Binder positions against a LuxR-family regulator: predict, then check

The target is a regulatory protein of the luxR family from Geodermatophilaceae, and the binder is a nanobody. Residues are numbered sequentially along each chain.

Target sequence: MPSPPSTTPTAGVRPRSSLTGRDLEALRHLAAGRSTAAIAAAMSVSTNTVRTRIHRLQSKLDAPARDQVVPRARALGVL
Starting binder sequence, the first parent: QVQLQESGGGLVQAGGSLRLSCAASGRTSSLGTMGWFRQAPGKEREFVATILLSIGLSYYTDSVKGRFTISRDNAKNTVYLQMNSLKPDDTAVYYCAASRRFVLLLVKPEDYDYWGQGTQVTVSS

In silico complex, binder last:
């Protein structure tokens, strides 16, 4: 159950501490079943940027695989 | 069965900082989400930030992103709101709220079961 130990929020990098508007935009496209290429086109970014954001979403949502990102987001009330 | 107590409010000049605290007591193990709302005179209570207590994931209203940080200390059953780069528009009574639901986007006051008494934040120009 317990999450990893708390660390000071002012020290080291905590890149997965909050969801951003770009995160929510990407989540909506994933929930719509869009491919990486379609998401990249819709968001005006490279496919590599989309892949990186999806990996960050996995970490933020504690989703072990890409296909778990949307179910996890729904369980957390993000979608 | 849960009580929330805010502290840390006060008067500060624009550009300044304040840190609000919200201590939870009672049956706090049932809480999934805590958040901060604020209410300026003549306005409805508005969402500021939320945090999922078990995993520390947070979400902010757009007007405070980059300036405010919500955090938690689970050992003390306390959440904090660090408010930097304060503006006169941030003047309000700030309320701590808590829900048993494990849901991040609880952005309406009706989503919360427990409320603190509020703490006044006044930002002078």

Nobody has measured binding here: the structures and the effects of every swap are computed by a structure prediction model.

1. What does a negative charge do at position 57? The swap is L57E, in the binder's CDR2 loop. In the parent, L57 packs against L19 of the target, a contact between two greasy side chains.
Result: The mutant underperforms in silico, and the parent stays. The model gives no reliable placement for E57, so its new contacts cannot be read. A likely reason is that a charged side chain is a poor replacement for a greasy one beside L19.

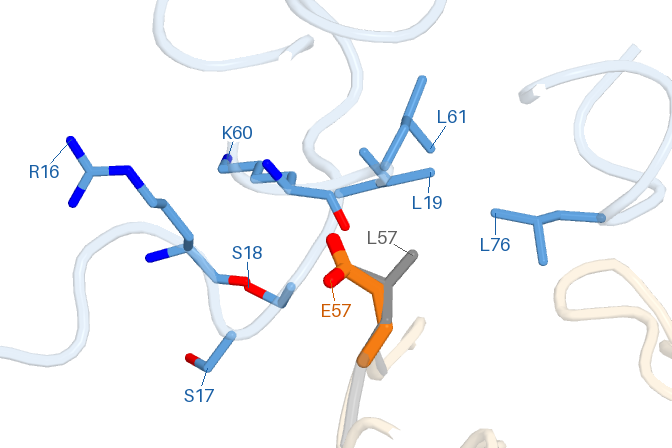
Binder swap L57E laid onto the earlier design's pose, with the old side chain gray, the new one orange and target residues, including L19 and K60, blue. In every panel, a dashed line is a polar contact in that particular model; the discussion ignores those that don't recur across predictions.

2. Can a larger, aromatic side chain do the work of leucine at 57? The swap is L57F, again replacing the L57 that packs on target L19. This time the greasy character is kept while size and shape change.
Result: The calculation disfavors the mutant, and the parent is retained. F57 has no dependable modelled position. Since phenylalanine is also greasy, its extra bulk may be the problem.

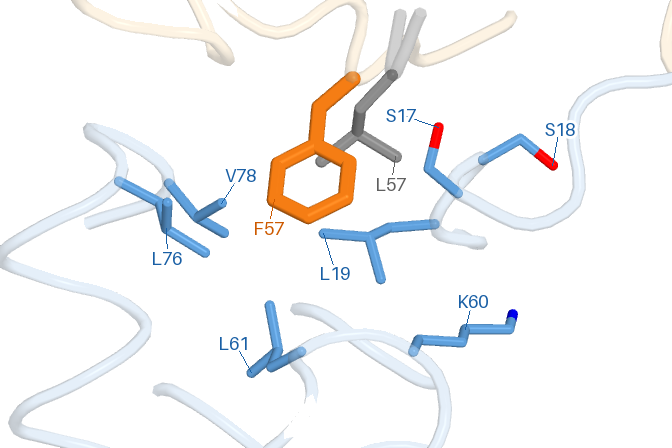
Close-up of binder swap L57F near target residues S18, L19 and K60.

3. What follows from two polar swaps made together, S54D in CDR2 and F102N in CDR3? In the parent, S54 has no lasting contact with the target, while F102 packs on target L76.
Result: Predicted binding is improved, and the double mutant becomes the parent. D54 still makes no lasting contact, and N102 only grazes target A75 and L76. The binder's pose also shifts. The contacts listed at these two positions do not explain the gain, and the credit cannot be divided between the swaps.

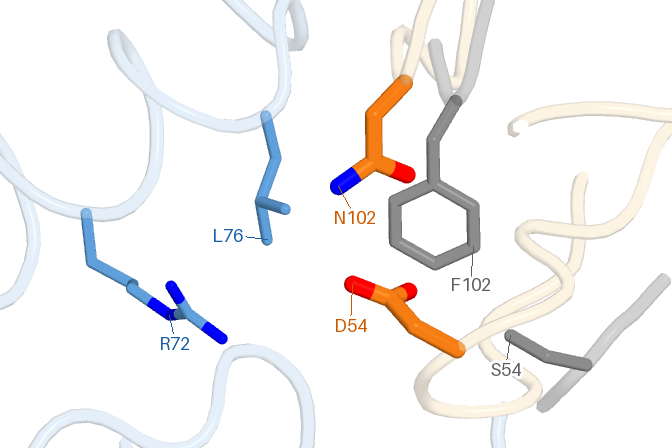
Close-up of binder swaps S54D and F102N near target residues R72 and L76.

4. Does a longer polar side chain help at position 58? The swap is S58N, in CDR2. The parent's S58 pairs backbone to backbone with target S17 and L19, and its side chain hydrogen-bonds to the backbone of S17.
Result: Predicted binding is essentially unchanged, so the parent stays. N58 keeps the backbone pairing, and it hydrogen-bonds to and packs on target S18. The pose shifts, however, and binder L57 and Y60 both lose their packing on S18. These gains and losses may roughly cancel.

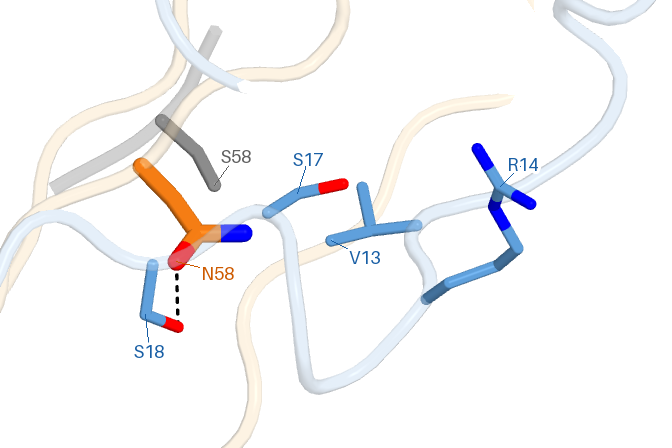
Close-up of binder swap S58N near target residues R14, S17 and S18.

5. Would an aromatic ring with a hydroxyl group suit position 57? The swap is L57Y. In the current parent, L57 packs on target S18 and K60.
Result: The mutant scores far below the parent, which is kept. No trustworthy position emerges for Y57. Tyrosine is bulkier than leucine, as phenylalanine is, so size is again a plausible cause.

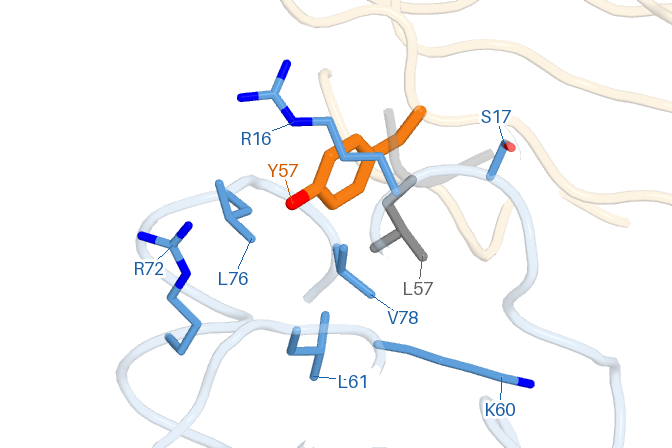
Close-up of binder swap L57Y near target residues S17, K60 and L61.

6. How much room is there around position 105? The swap is L105F, in CDR3. The parent's L105 packs on target L24 and V78, both greasy.
Result: Predicted binding is much weaker, and the parent remains. The model does not settle on a pose for F105. The ring may simply be too large for the space that leucine fills.

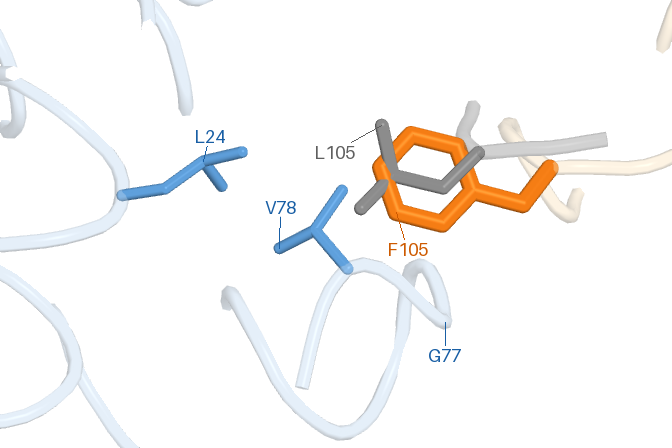
Close-up of binder swap L105F near target residues L24, G77 and V78.

7. What can a side chain add where there is none? The swap is G56N, in CDR2. Glycine has no side chain beyond a hydrogen, and in the parent G56 only brushes target S17.
Result: The mutant outperforms the parent in silico and replaces it. N56 uses its side chain to hydrogen-bond to the backbone of target R14, packs on P15 and R16, and pairs backbone to backbone with S17. As the pose shifts, neighboring I55 gains a backbone hydrogen bond to R14 and packs on R14 and L61. The likely reason is that asparagine brings a polar group that glycine lacks.

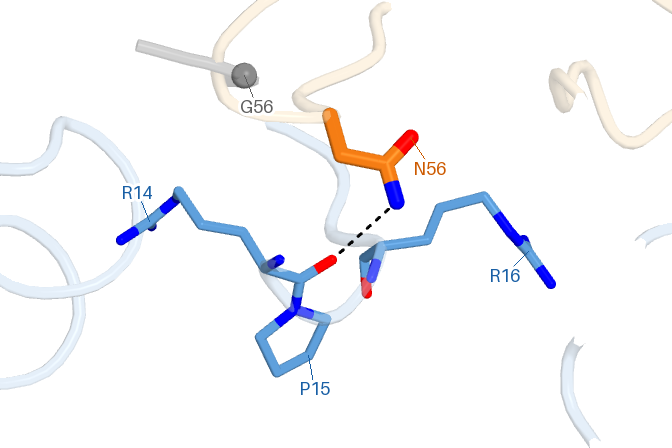
Close-up of binder swap G56N near target residues R14, P15 and R16.

8. Does one extra carbon matter at position 103? The swap is V103L, in CDR3. The parent's V103 packs on target L76 and G77.
Result: The calculation strongly favors the mutant, which becomes the parent. L103 packs on the same two residues, L76 and G77, so the list of contacts does not account for so large a gain. Leucine's larger greasy surface may cover them better.

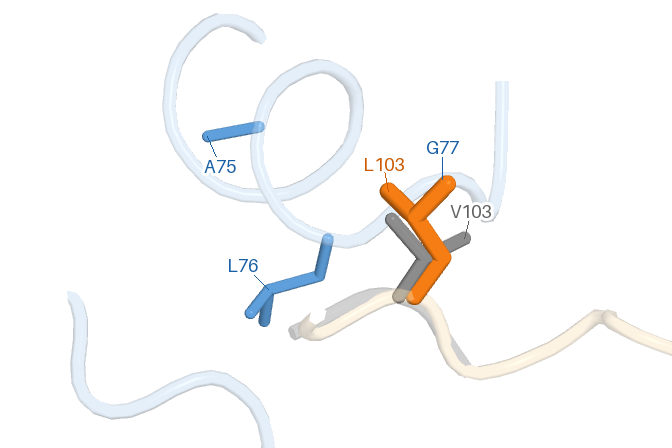
Close-up of binder swap V103L near target residues A75, L76 and G77.

9. How do two neighboring CDR2 positions respond to slimmer side chains, with I55V and N56G made together? In the parent, I55 makes a backbone hydrogen bond to target R14 and packs on R14 and L61. N56 hydrogen-bonds through its side chain to the backbone of R14, packs on P15 and R16, and pairs with the backbone of S17.
Result: Predicted binding is greatly reduced, and the parent is kept. V55 has no lasting contact, and G56 merely grazes S17. The pose shifts, binder T69 loses its packing on R16, and L103 loses its packing on L76. Less side chain probably means less grip here, but the pair does not show which swap costs more.

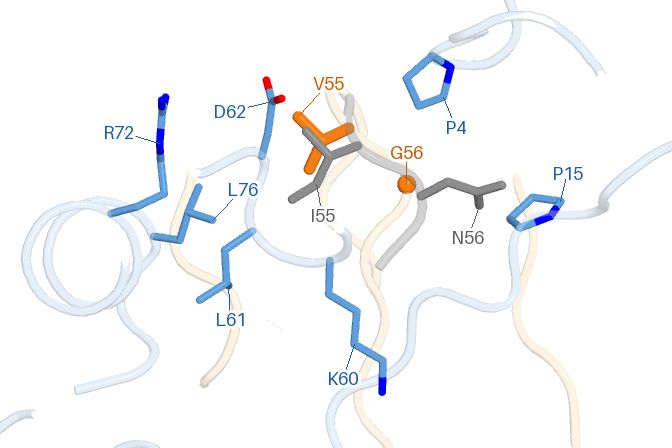
Close-up of binder swaps I55V and N56G near target residues P15, L61 and L76.

10. Can position 105 manage with a very small side chain? The swap is L105A. In the parent, L105 packs on target V78.
Result: The mutant scores well below the parent, which stays in place. A105 is not placed with any confidence. Alanine is probably too small to cover V78 as leucine does.

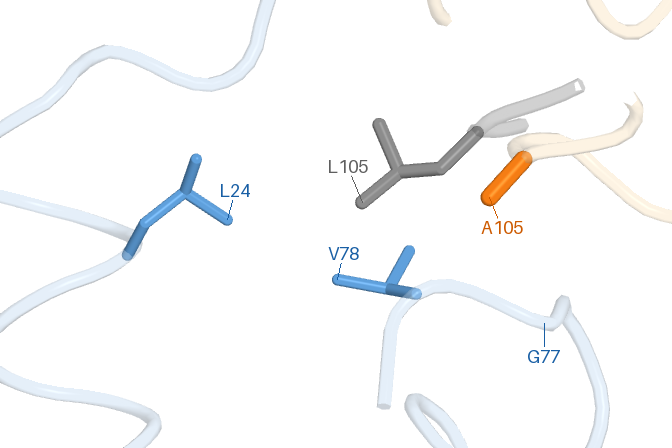
Close-up of binder swap L105A near target residues L24, G77 and V78.

11. Does the shape of a greasy side chain matter at position 55? The swap is I55L, which keeps the size and rearranges the branching. The parent's I55 makes a backbone hydrogen bond to target R14 and packs on R14 and L61.
Result: Predicted binding is stronger, and the mutant becomes the parent. L55 keeps all of those contacts and also packs on D62 and L76. This wider greasy contact is a reasonable explanation for the gain.

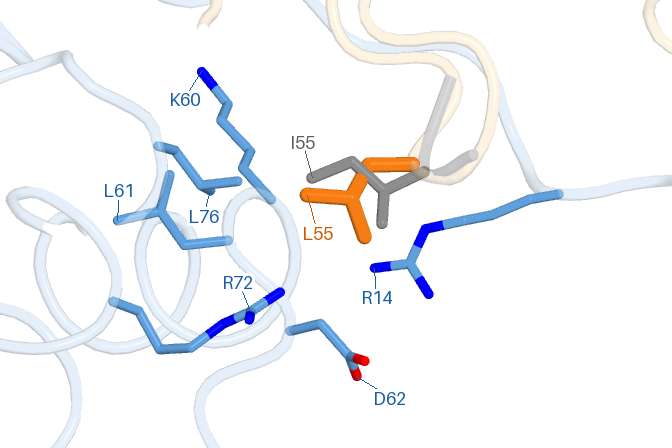
Close-up of binder swap I55L near target residues R14, L61, D62 and L76.

12. How do proline at 57 and histidine at 58 perform together? The swaps are L57P and S58H. In the parent, L57 packs on target S17, S18, L19 and K60. S58 pairs backbone to backbone with S17 and L19, and its side chain hydrogen-bonds to the backbone of S17.
Result: The double mutant falls far below the parent in silico, and the parent remains. Neither new residue has a reliable modelled position. Proline is smaller than leucine and histidine larger than serine, so either change could upset the fit, and the blame cannot be assigned.

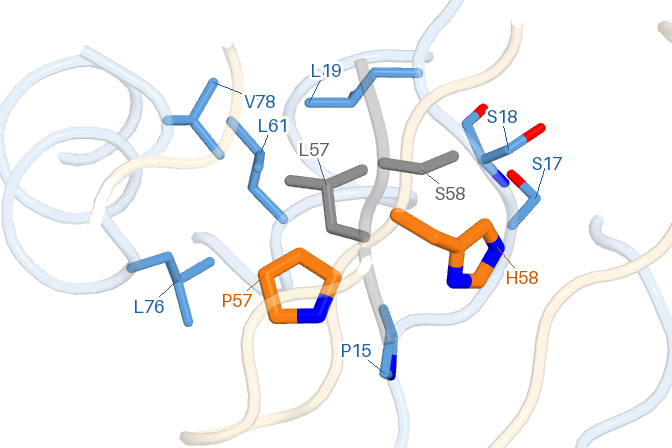
Close-up of binder swaps L57P and S58H near target residues S17, S18 and L19.

13. What if L55S in CDR2 is combined with L104M in CDR3? The parent's L55 makes a backbone hydrogen bond to target R14 and packs on R14, L61, D62 and L76. L104 packs on L19 and V78 and pairs with the backbone of L76.
Result: The calculation strongly disfavors the mutant, so the parent is kept. S55 only skims L76. M104 still packs on L19 and V78, but its backbone pairing moves to G77. The pose shifts: L57 gains packing on L76, while L52 loses its own, and N56 loses its side-chain hydrogen bond to R14 and its packing on P15. Serine is small and polar, a likely handicap at 55, though the effect of L104M is not isolated.

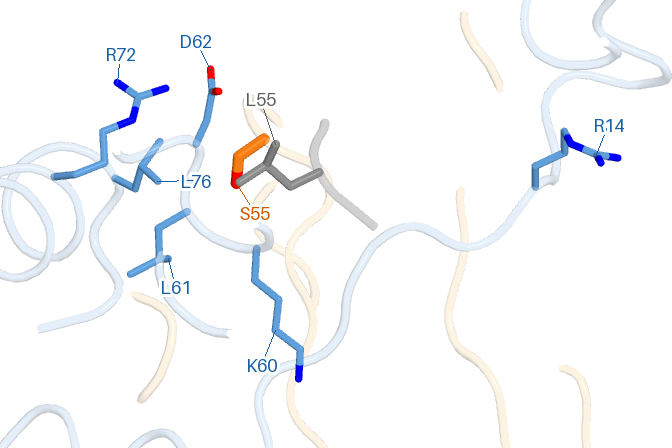
Close-up of binder swap L55S near target residues R14, L61, D62 and L76.

14. Can a large aromatic side chain cover target L76 from position 52? The swap is L52W, in CDR2. The parent's L52 packs on L76.
Result: Predicted binding is much reduced, and the parent stays. The model offers no dependable pose for W52. Tryptophan is far bulkier than leucine and may not fit.

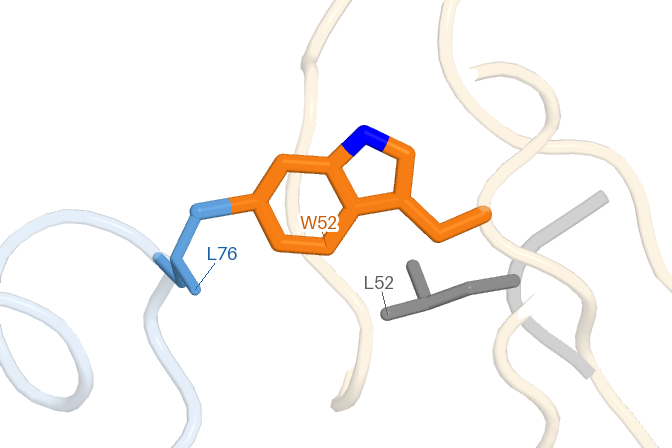
Close-up of binder swap L52W near target residue L76.

15. What happens when a positive charge at 52 is paired with proline at 57? The swaps are L52R and L57P. In the parent, L52 packs on target L76, and L57 packs on S17, S18, L19 and K60.
Result: The mutant is far weaker by prediction, and the parent is retained. Neither R52 nor P57 is placed reliably. A charge facing greasy L76 is a plausible cost, but the two swaps cannot be separated.

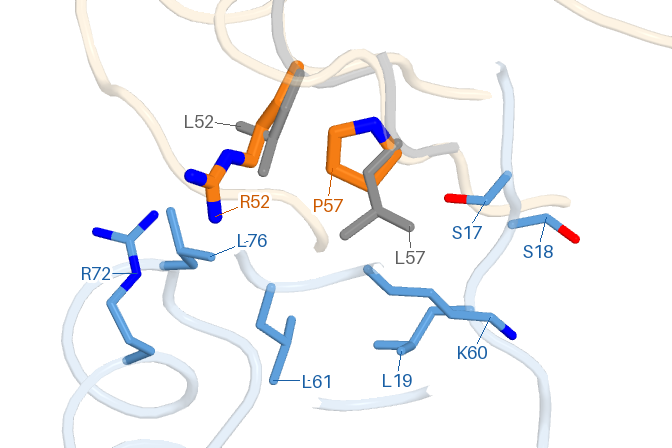
Binder swaps L52R and L57P laid onto the earlier design's pose, near target residues S18, L19, K60 and L76.

16. Is a shorter greasy side chain enough at position 55? The swap is L55V. The parent's L55 makes a backbone hydrogen bond to target R14 and packs on R14, L61, D62 and L76.
Result: The mutant scores far below the parent, which stands. V55 keeps none of that packing and makes only a backbone hydrogen bond, now to R16. In the shifted pose, N56 pairs with the backbone of R16 instead of S17 and no longer packs on R16, while L57 loses K60. S58 gains packing on P15, and binder R72 pairs with the backbone of target V13, yet these do not make up the difference. Valine is probably too short to keep leucine's contacts.

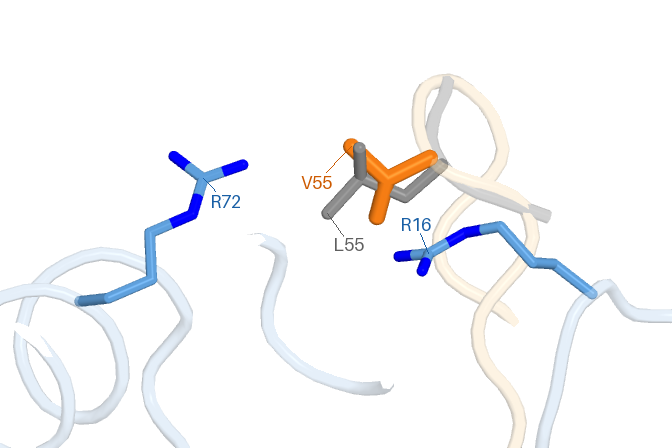
Binder swap L55V, with the old binder laid onto the new pose, near target residues R16 and R72.

The overall best is the mutant from trial 11, which carries S54D, F102N, G56N, V103L and I55L. It scores far above the starting design by prediction.

Final binder sequence: QVQLQESGGGLVQAGGSLRLSCAASGRTSSLGTMGWFRQAPGKEREFVATILLDLNLSYYTDSVKGRFTISRDNAKNTVYLQMNSLKPDDTAVYYCAASRRNLLLLVKPEDYDYWGQGTQVTVSS

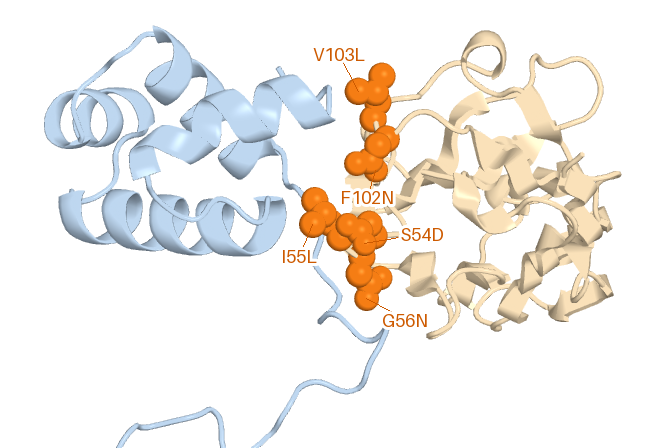
The whole final complex, with the target pale blue, the binder pale orange and the side chains that differ from the start shown as orange spheres.

What this target wants from a binder

The predictions favor leucines against the target's greasy patches. In CDR2, L52 covers L76, L55 reaches across R14, L61, D62 and L76, and L57 covers S17 to L19 and K60. In CDR3, L103 packs on L76, L104 on L19 and V78, and L105 on V78.

Leucine's size and shape seem to matter as much as its greasiness. At 57, glutamate, phenylalanine and tyrosine each lose on their own, and proline loses in both pairs that include it. At 105, phenylalanine and alanine both fail. At 55, leucine beats isoleucine and valine, and serine fails alongside L104M. At 103, leucine beats valine. At 52, tryptophan fails alone and arginine fails beside L57P. L104M has no test of its own.

Polar side chains are favored where they meet the target's loop backbone. Position 56 wants asparagine for R14 to S17. Position 58 accepts serine or asparagine about equally, with its backbone pairing to S17 and L19 intact; histidine was tried only beside L57P. D54 and N102 helped as a pair, for reasons the contacts leave open.

What to avoid, then, is bulky rings at 52, 57 and 105, a negative charge at 57, trimmed side chains at 55 and 105, and probably a positive charge at 52.